Designing an antibody Fv against a Fusobacterium XRE family transcriptional regulator

Target, the XRE family regulator: MKIGIQEYLENLFSSVDEIVDKKGVPIESFAKVGGLNVGTLKNKRFLWKQGQLPRKSTLLKIERAINFFTQN

Starting Fv, each chain numbered sequentially: VH: EVQLVESGGGLVQPGGSLRLSCAASGFVFKLYYMHWVRQAPGKGLEWVAGINVGKGTTYYADSVKGRFTISADTSKNTAYLQMNSLRAEDTAVYYCARGDPSDDERLDYWGQGTLVTVSS VL: DIQMTQSPSSLSASVGDRVTITCRASQFLKKDELAWYQQKPGKAPKLLIYGTSNLESGVPSRFSGSGSGTDFTLTISSLQPEDFATYYCQQTKSYPLTFGQGTKVEIK

This is the structural model for those sequences.
């Protein structure tokens, strides 16, 4: 497995937490920008933060949303 | 669109110092590794240094340990290579490149390079 | 450290030829620990193949990679004029990351 995958997941979901929880971006808006299923994001976010590896396509969608909300 | 833009190259005397910058855009900077790879004129590629941007862990080739320092500033989306005690053999084009730790850490995007010439 | 050795160092071939470049690692590599890069004169390297055999987005299908363990190959099935370049293999198993010395492909 890749050396940095756990660190990647920690950094990814720290960024999600900052946008959704701290800045208050609605999770529905976050999902829409990334092209994510809202239900999947809501239901699996906790499991992913605990180390369940999302599919690569899901990781890219999450990153797309993070990038959108952090460019400003 | 992922972009990496190096700057800071130039002519420097042996024993001198220079700081290279790699401005990154189009991706979430702290999720990635950033690397410096150099190429002496007419020669092959040599990996120099890498950093896990989000964690701050750094790695160096033996040829530069103790002389070069890689760093990253997440507030500026910029990686740096501080080069001290420069020698003639450090003359090269310096590329920054992105490594994806969610995959096999291949270097999927590269900057255009910046030339460092170490000469009297 | 893992040494990467390419063969040949250079070659000349005609448009349409099949070209094969080999890369040997000094230690076993898993399939996801080997990549190939293309570099044209005056340009930065470009990722061509990752994980031994996966083509990067936008890379023509005439490029293919194979191999396992310590022996890997890059194949261009029908060489085109734009394939004039130097090719590098790279291991991503361990730091320091290391490249092969390069294989220069010239078009006759």

All structures and binding outcomes here are computed predictions, not measurements.

1. Is the variant with heavy V28Y and E105Y expected to bind more strongly? Prediction: no, more weakly. The replacements put large aromatic rings into CDR-H1 and CDR-H3. Neither this variant nor the start can be placed reliably on the target, so contacts cannot explain the decline. The start remains the reference, the design each round builds on.

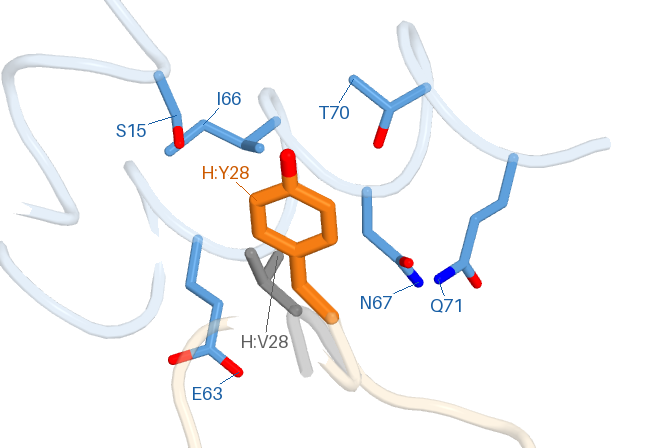
Heavy V28Y near target E63, I66 and N67, with the old side chain gray, the new one orange and target residues blue. Here and below, any dashes link polar atoms that lie close in one sampled model; the text follows the consensus of the predictions, so the two can differ.

2. Do heavy V28I, Y32E and D100N cost any predicted binding? Prediction: yes, binding is lost. CDR-H1 gains a methyl group and trades a ring for an acid, while CDR-H3 loses a negative charge. The binding geometry is still too uncertain to supply a reason, and the reference stays.

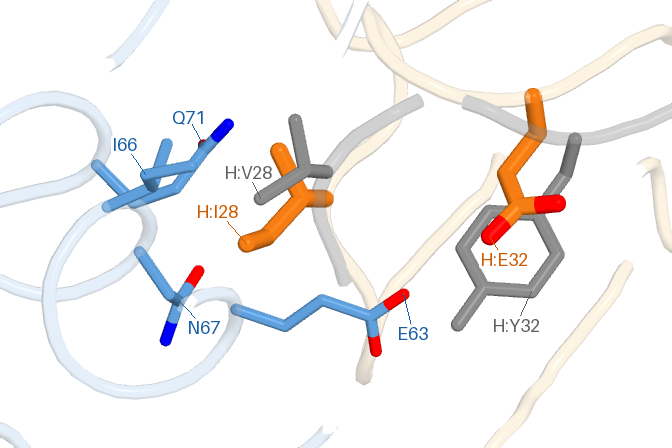
Heavy V28I and Y32E near target E63, I66 and N67.

3. Are heavy L31F, T57D and S102R bad news for modelled binding? Prediction: no, binding rises. A credible complex appears, with heavy F31 against target helix residues Y8, N11, L12 and E63, and heavy R102 along target I5 and Y8. Heavy D57 finds no lasting partner. A phenyl ring plausibly suits the nonpolar surface of target Y8 and L12, but no replacement is tested alone. All three enter the reference.

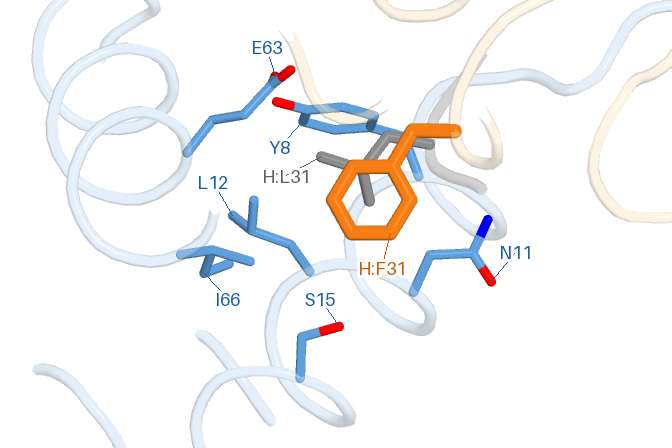
Heavy L31F among target Y8, N11, L12 and E63.

4. Do heavy Y33T and P101F weaken the computed interaction? Prediction: no, it tightens. Heavy T33 gives up the tyrosine's hydrogen bond to the target M1 backbone but touches M1 and I3. Where heavy P101 met target I3 and Y8, F101 meets I5, Y8 and L60 and forms a backbone hydrogen bond with I5. Proline lacks a backbone NH, so phenylalanine may help through its main chain as well as its ring. Both replacements are kept.

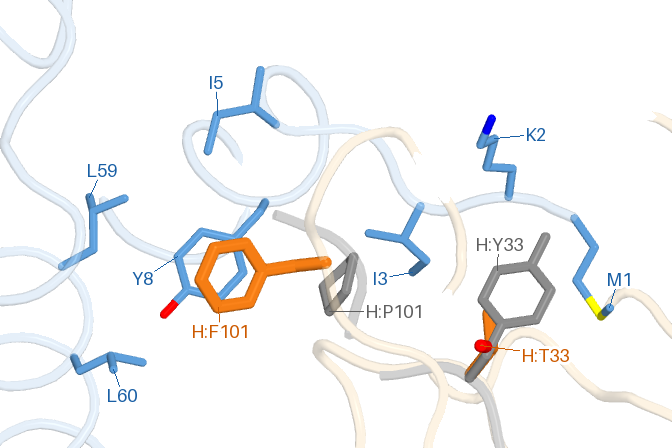
Heavy P101F and Y33T with target M1, I3, I5, Y8 and L60.

5. Do heavy N52Q and light E56Q make a stronger predicted binder? Prediction: no, a far weaker one. In the reference, heavy N52 only grazes target M1, I3 and E7, and light E56 has no persistent contact. The variant loses any reliable placement, which those sparse contacts do not explain. Both replacements are dropped.

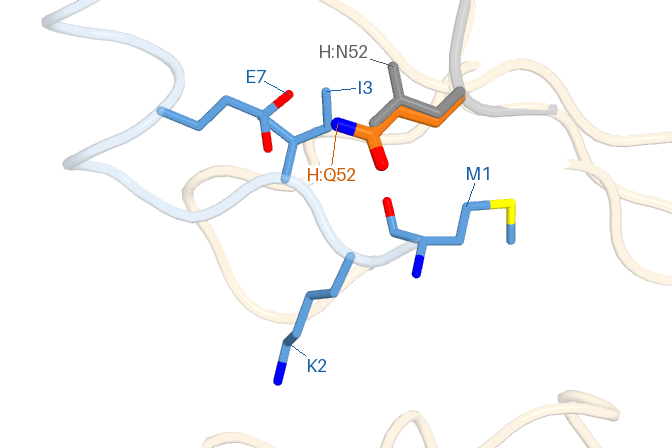
Heavy N52Q, overlaid on the reference pose, near target M1, I3 and E7.

6. Is there a predicted cost to heavy F27Y, V28I and R102G? Prediction: no, binding holds. Heavy Y27 and I28 keep their predecessors' contacts around target E63 and N67. Heavy R102 lay against the similarly charged target K56, whereas G102 makes a backbone hydrogen bond with target I3, and heavy D100 now forms a salt bridge with K56. Heavy F31 loses target I66, so gains and losses may cancel. The reference is unchanged.

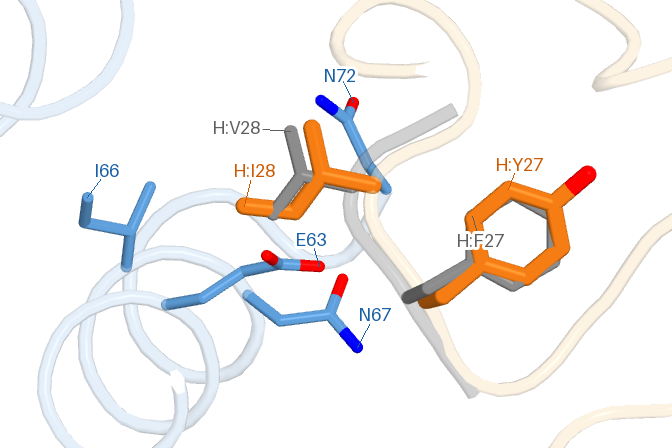
Heavy V28I and F27Y beside target E63, I66 and N67.

7. Do heavy D103E and E105P spell trouble for modelled binding? Prediction: yes, it suffers badly. Heavy D103 had hydrogen-bonded to the target I5 backbone, and heavy E105 had rested against target K2. The variant has no dependable pose. A longer acid or a rigid proline may distort this stretch of CDR-H3, and neither is kept.

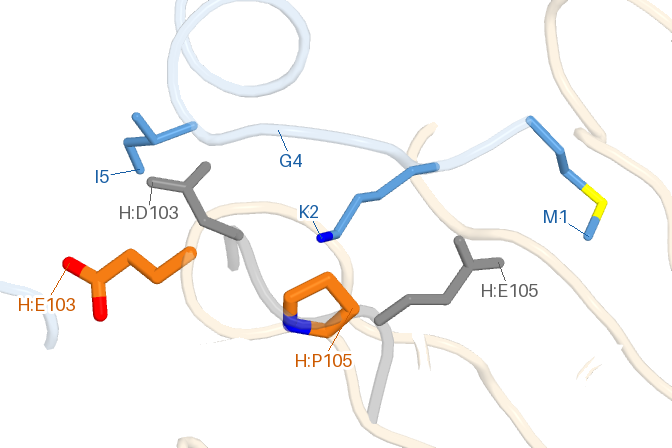
Heavy D103E and E105P, overlaid on the reference pose, near target K2 and I5.

8. Do heavy F27L, Y59H and D104N loosen the predicted interaction? Prediction: yes, it weakens. Heavy L27 gains a backbone hydrogen bond to target N67, heavy N104 bonds to the backbone of target M1 and I3, and heavy H59 still touches M1. However, heavy V28 loses its packing against target N67, as does heavy F31 against target E63 and I66. That loss may outweigh the added hydrogen bonds. The reference stands.

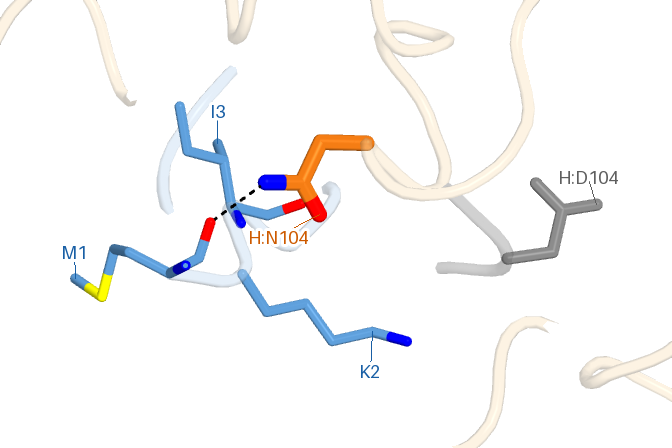
Heavy D104N near target M1, K2 and I3, with the old binder overlaid on the new pose.

9. Should heavy G26D and F27Y with light D32F be expected to bind better? Prediction: no, binding is weaker. Both heavy positions still just brush the target around N67, and light F32, like the aspartate, makes no stable contact. Heavy D100 gains a salt bridge to target K56 while heavy F101 loses target L60. These shifts offer no clear cause, and the replacements are discarded.

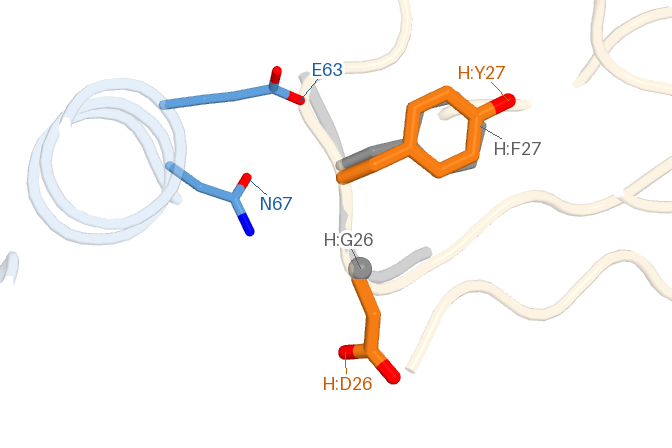
Heavy F27Y and G26D beside target E63 and N67.

10. Do heavy N52R, G54K and R106I sacrifice any computed binding? Prediction: no, they gain binding. Heavy R52 leans on target I3 and takes over the salt bridge to target E7 from heavy K55. Heavy K54 hydrogen-bonds to target N11, where glycine had no partner. Heavy I106 makes no lasting contact but removes a positive charge near target K56, possibly easing repulsion. Heavy D103 also gains a salt bridge to target K2. The three replacements join the reference together.

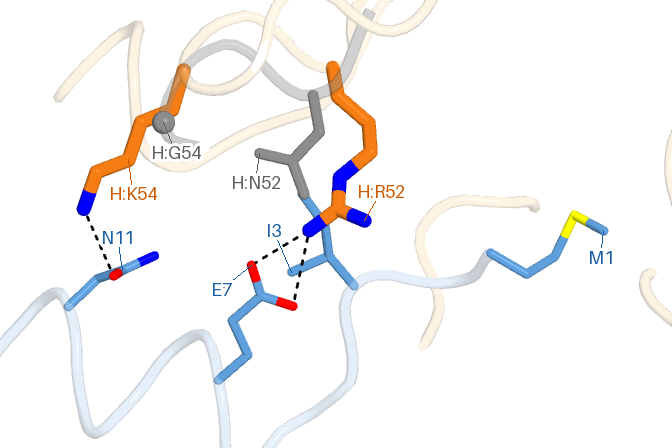
Heavy N52R and G54K with target I3, E7 and N11.

11. Are heavy R52Q and D103S bad news for predicted affinity? Prediction: no, they are about neutral. Heavy Q52 touches target M1 and I3, and the salt bridge to target E7 returns to heavy K55, which may compensate for the missing arginine. Heavy S103 loses the bridge to target K2, while heavy F101 and Y109 pick up target L53 and K56, respectively. The reference is retained.

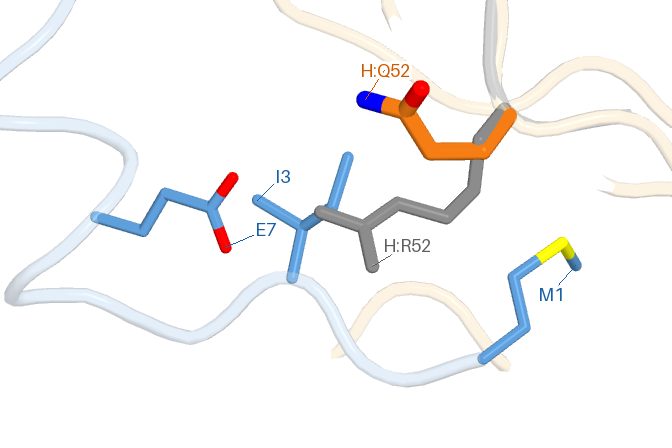
Heavy R52Q near target M1, I3 and E7.

12. Do heavy V28Y and F101D weaken the modelled interaction? Prediction: yes, severely. Heavy V28 had nestled against target E63, I66 and N67, and heavy F101 against target Y8, K56 and L59. Now no trustworthy pose remains. Aspartate probably suits that largely nonpolar patch poorly, and tyrosine, also present in round 1's decline, may be too bulky at heavy 28. Neither is carried forward.

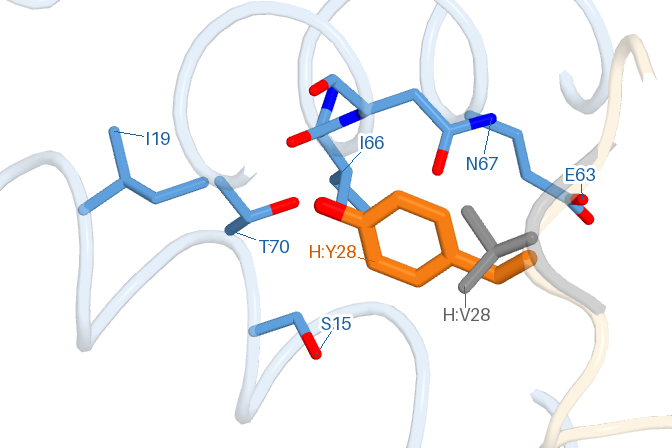
Heavy V28Y, overlaid on the reference pose, near target E63, I66 and N67.

13. Is the heavy R98Y and R102F variant a stronger predicted binder? Prediction: no, it is much weaker. Heavy F102 removes a like charge near target K56 and reaches target I5 and L53, while heavy T33 loses target I3. These contacts do not explain so large a fall. Heavy 98 has no stable target contact in either form, so its arginine might instead support the loop's shape. The reference stays.

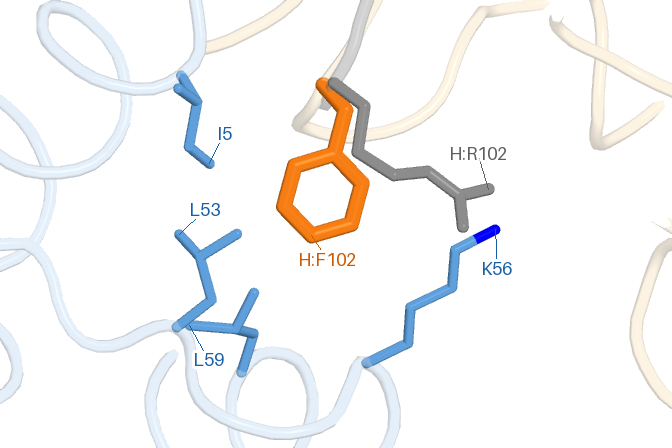
Heavy R102F with target I5, L53, K56 and L59.

14. Do heavy F31L, F101P and R102F cost anything in computed binding? Prediction: yes, binding is lost. Heavy L31 no longer reaches target I66. Heavy P101 touches target I3 and Y8, leaving K56 and L59 to heavy F102. Heavy D103 loses its salt bridge to target K2, and heavy D104 its hold on target I3. A ring at heavy 102 apparently cannot make up for the two removed, and the variant is set aside.

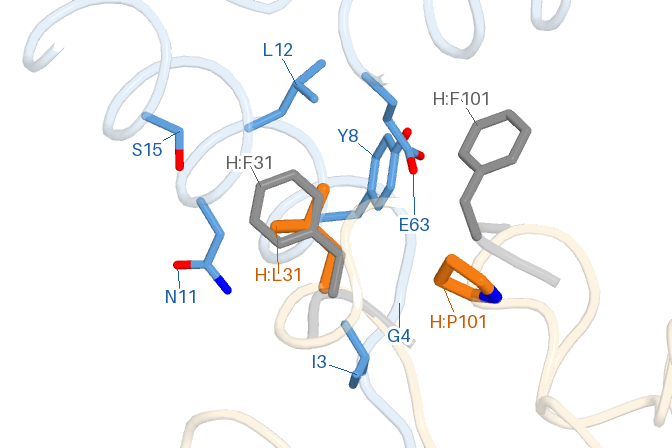
Heavy F31L and F101P with target I3, Y8, N11, L12 and E63.

15. Are heavy R52Q and D108A bad for predicted binding? Prediction: no, binding rises. Heavy Q52 keeps contact with target I3 and hydrogen-bonds to the target M1 backbone. Heavy K55 takes back the salt bridge to target E7, and heavy R102 gains a backbone hydrogen bond with target I5. Heavy 108 has no persistent contact before or after, so any effect is probably indirect. Glutamine at heavy 52 also appeared in a large loss and a tie, suggesting that its value depends on the accompanying residues. Both replacements are kept.

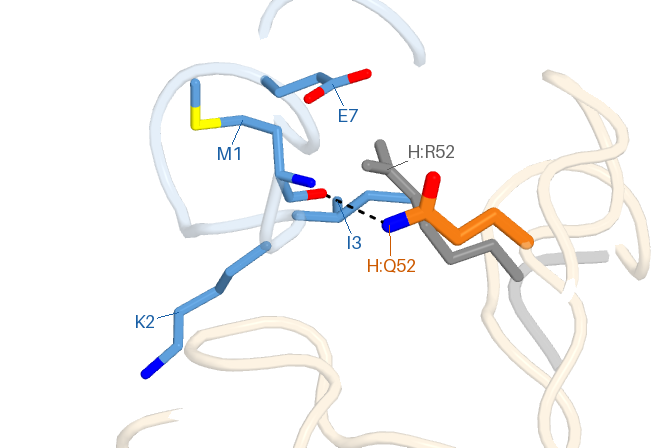
Heavy R52Q with target M1, K2, I3 and E7.

The best design comes from round 15 and is predicted to bind far better than the start. It carries heavy L31F, Y33T, N52Q, G54K, T57D, P101F, S102R, R106I and D108A, with the light chain unchanged.

Final Fv: VH: EVQLVESGGGLVQPGGSLRLSCAASGFVFKFYTMHWVRQAPGKGLEWVAGIQVKKGDTYYADSVKGRFTISADTSKNTAYLQMNSLRAEDTAVYYCARGDFRDDEILAYWGQGTLVTVSS VL: DIQMTQSPSSLSASVGDRVTITCRASQFLKKDELAWYQQKPGKAPKLLIYGTSNLESGVPSRFSGSGSGTDFTLTISSLQPEDFATYYCQQTKSYPLTFGQGTKVEIK

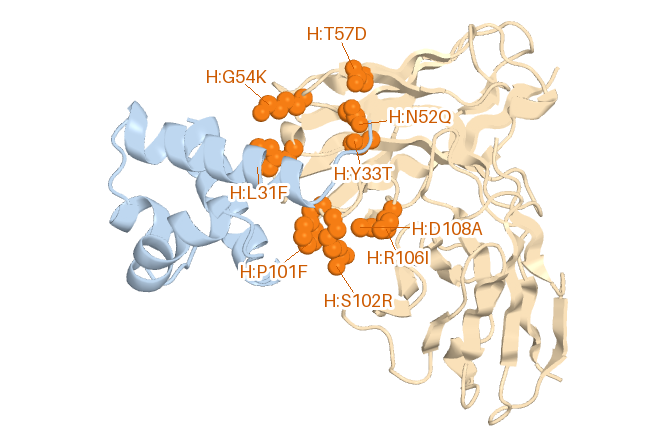
The final complex, with the target pale blue, the binder pale orange and side chains that differ from the start as orange spheres.

The predictions favor an interface carried mainly by the heavy chain, with phenylalanines at heavy 31 and 101 against the helical surface around target Y8. They favor a compact aliphatic residue at heavy 28 beside target I66, and retain heavy Y32 as a hydrogen-bond partner for target E63.

Around this core they favor matched polar groups: heavy Q52 for the target M1 backbone, heavy K54 for target N11, heavy K55 for target E7, and light E56 for target K56. The acidic run of heavy D103, D104 and E105 holds target K2 and I3, although serine at heavy 103 and glycine at heavy 102 are tolerated in the combinations tried.

Because replacements always came in groups, the warnings are tentative. The predictions disfavor tyrosine at heavy 28, losing the rings at heavy 31 and 101, proline at heavy 105 and phenylalanine at heavy 102, as well as new hydrogen bonds bought at the expense of CDR-H1 packing.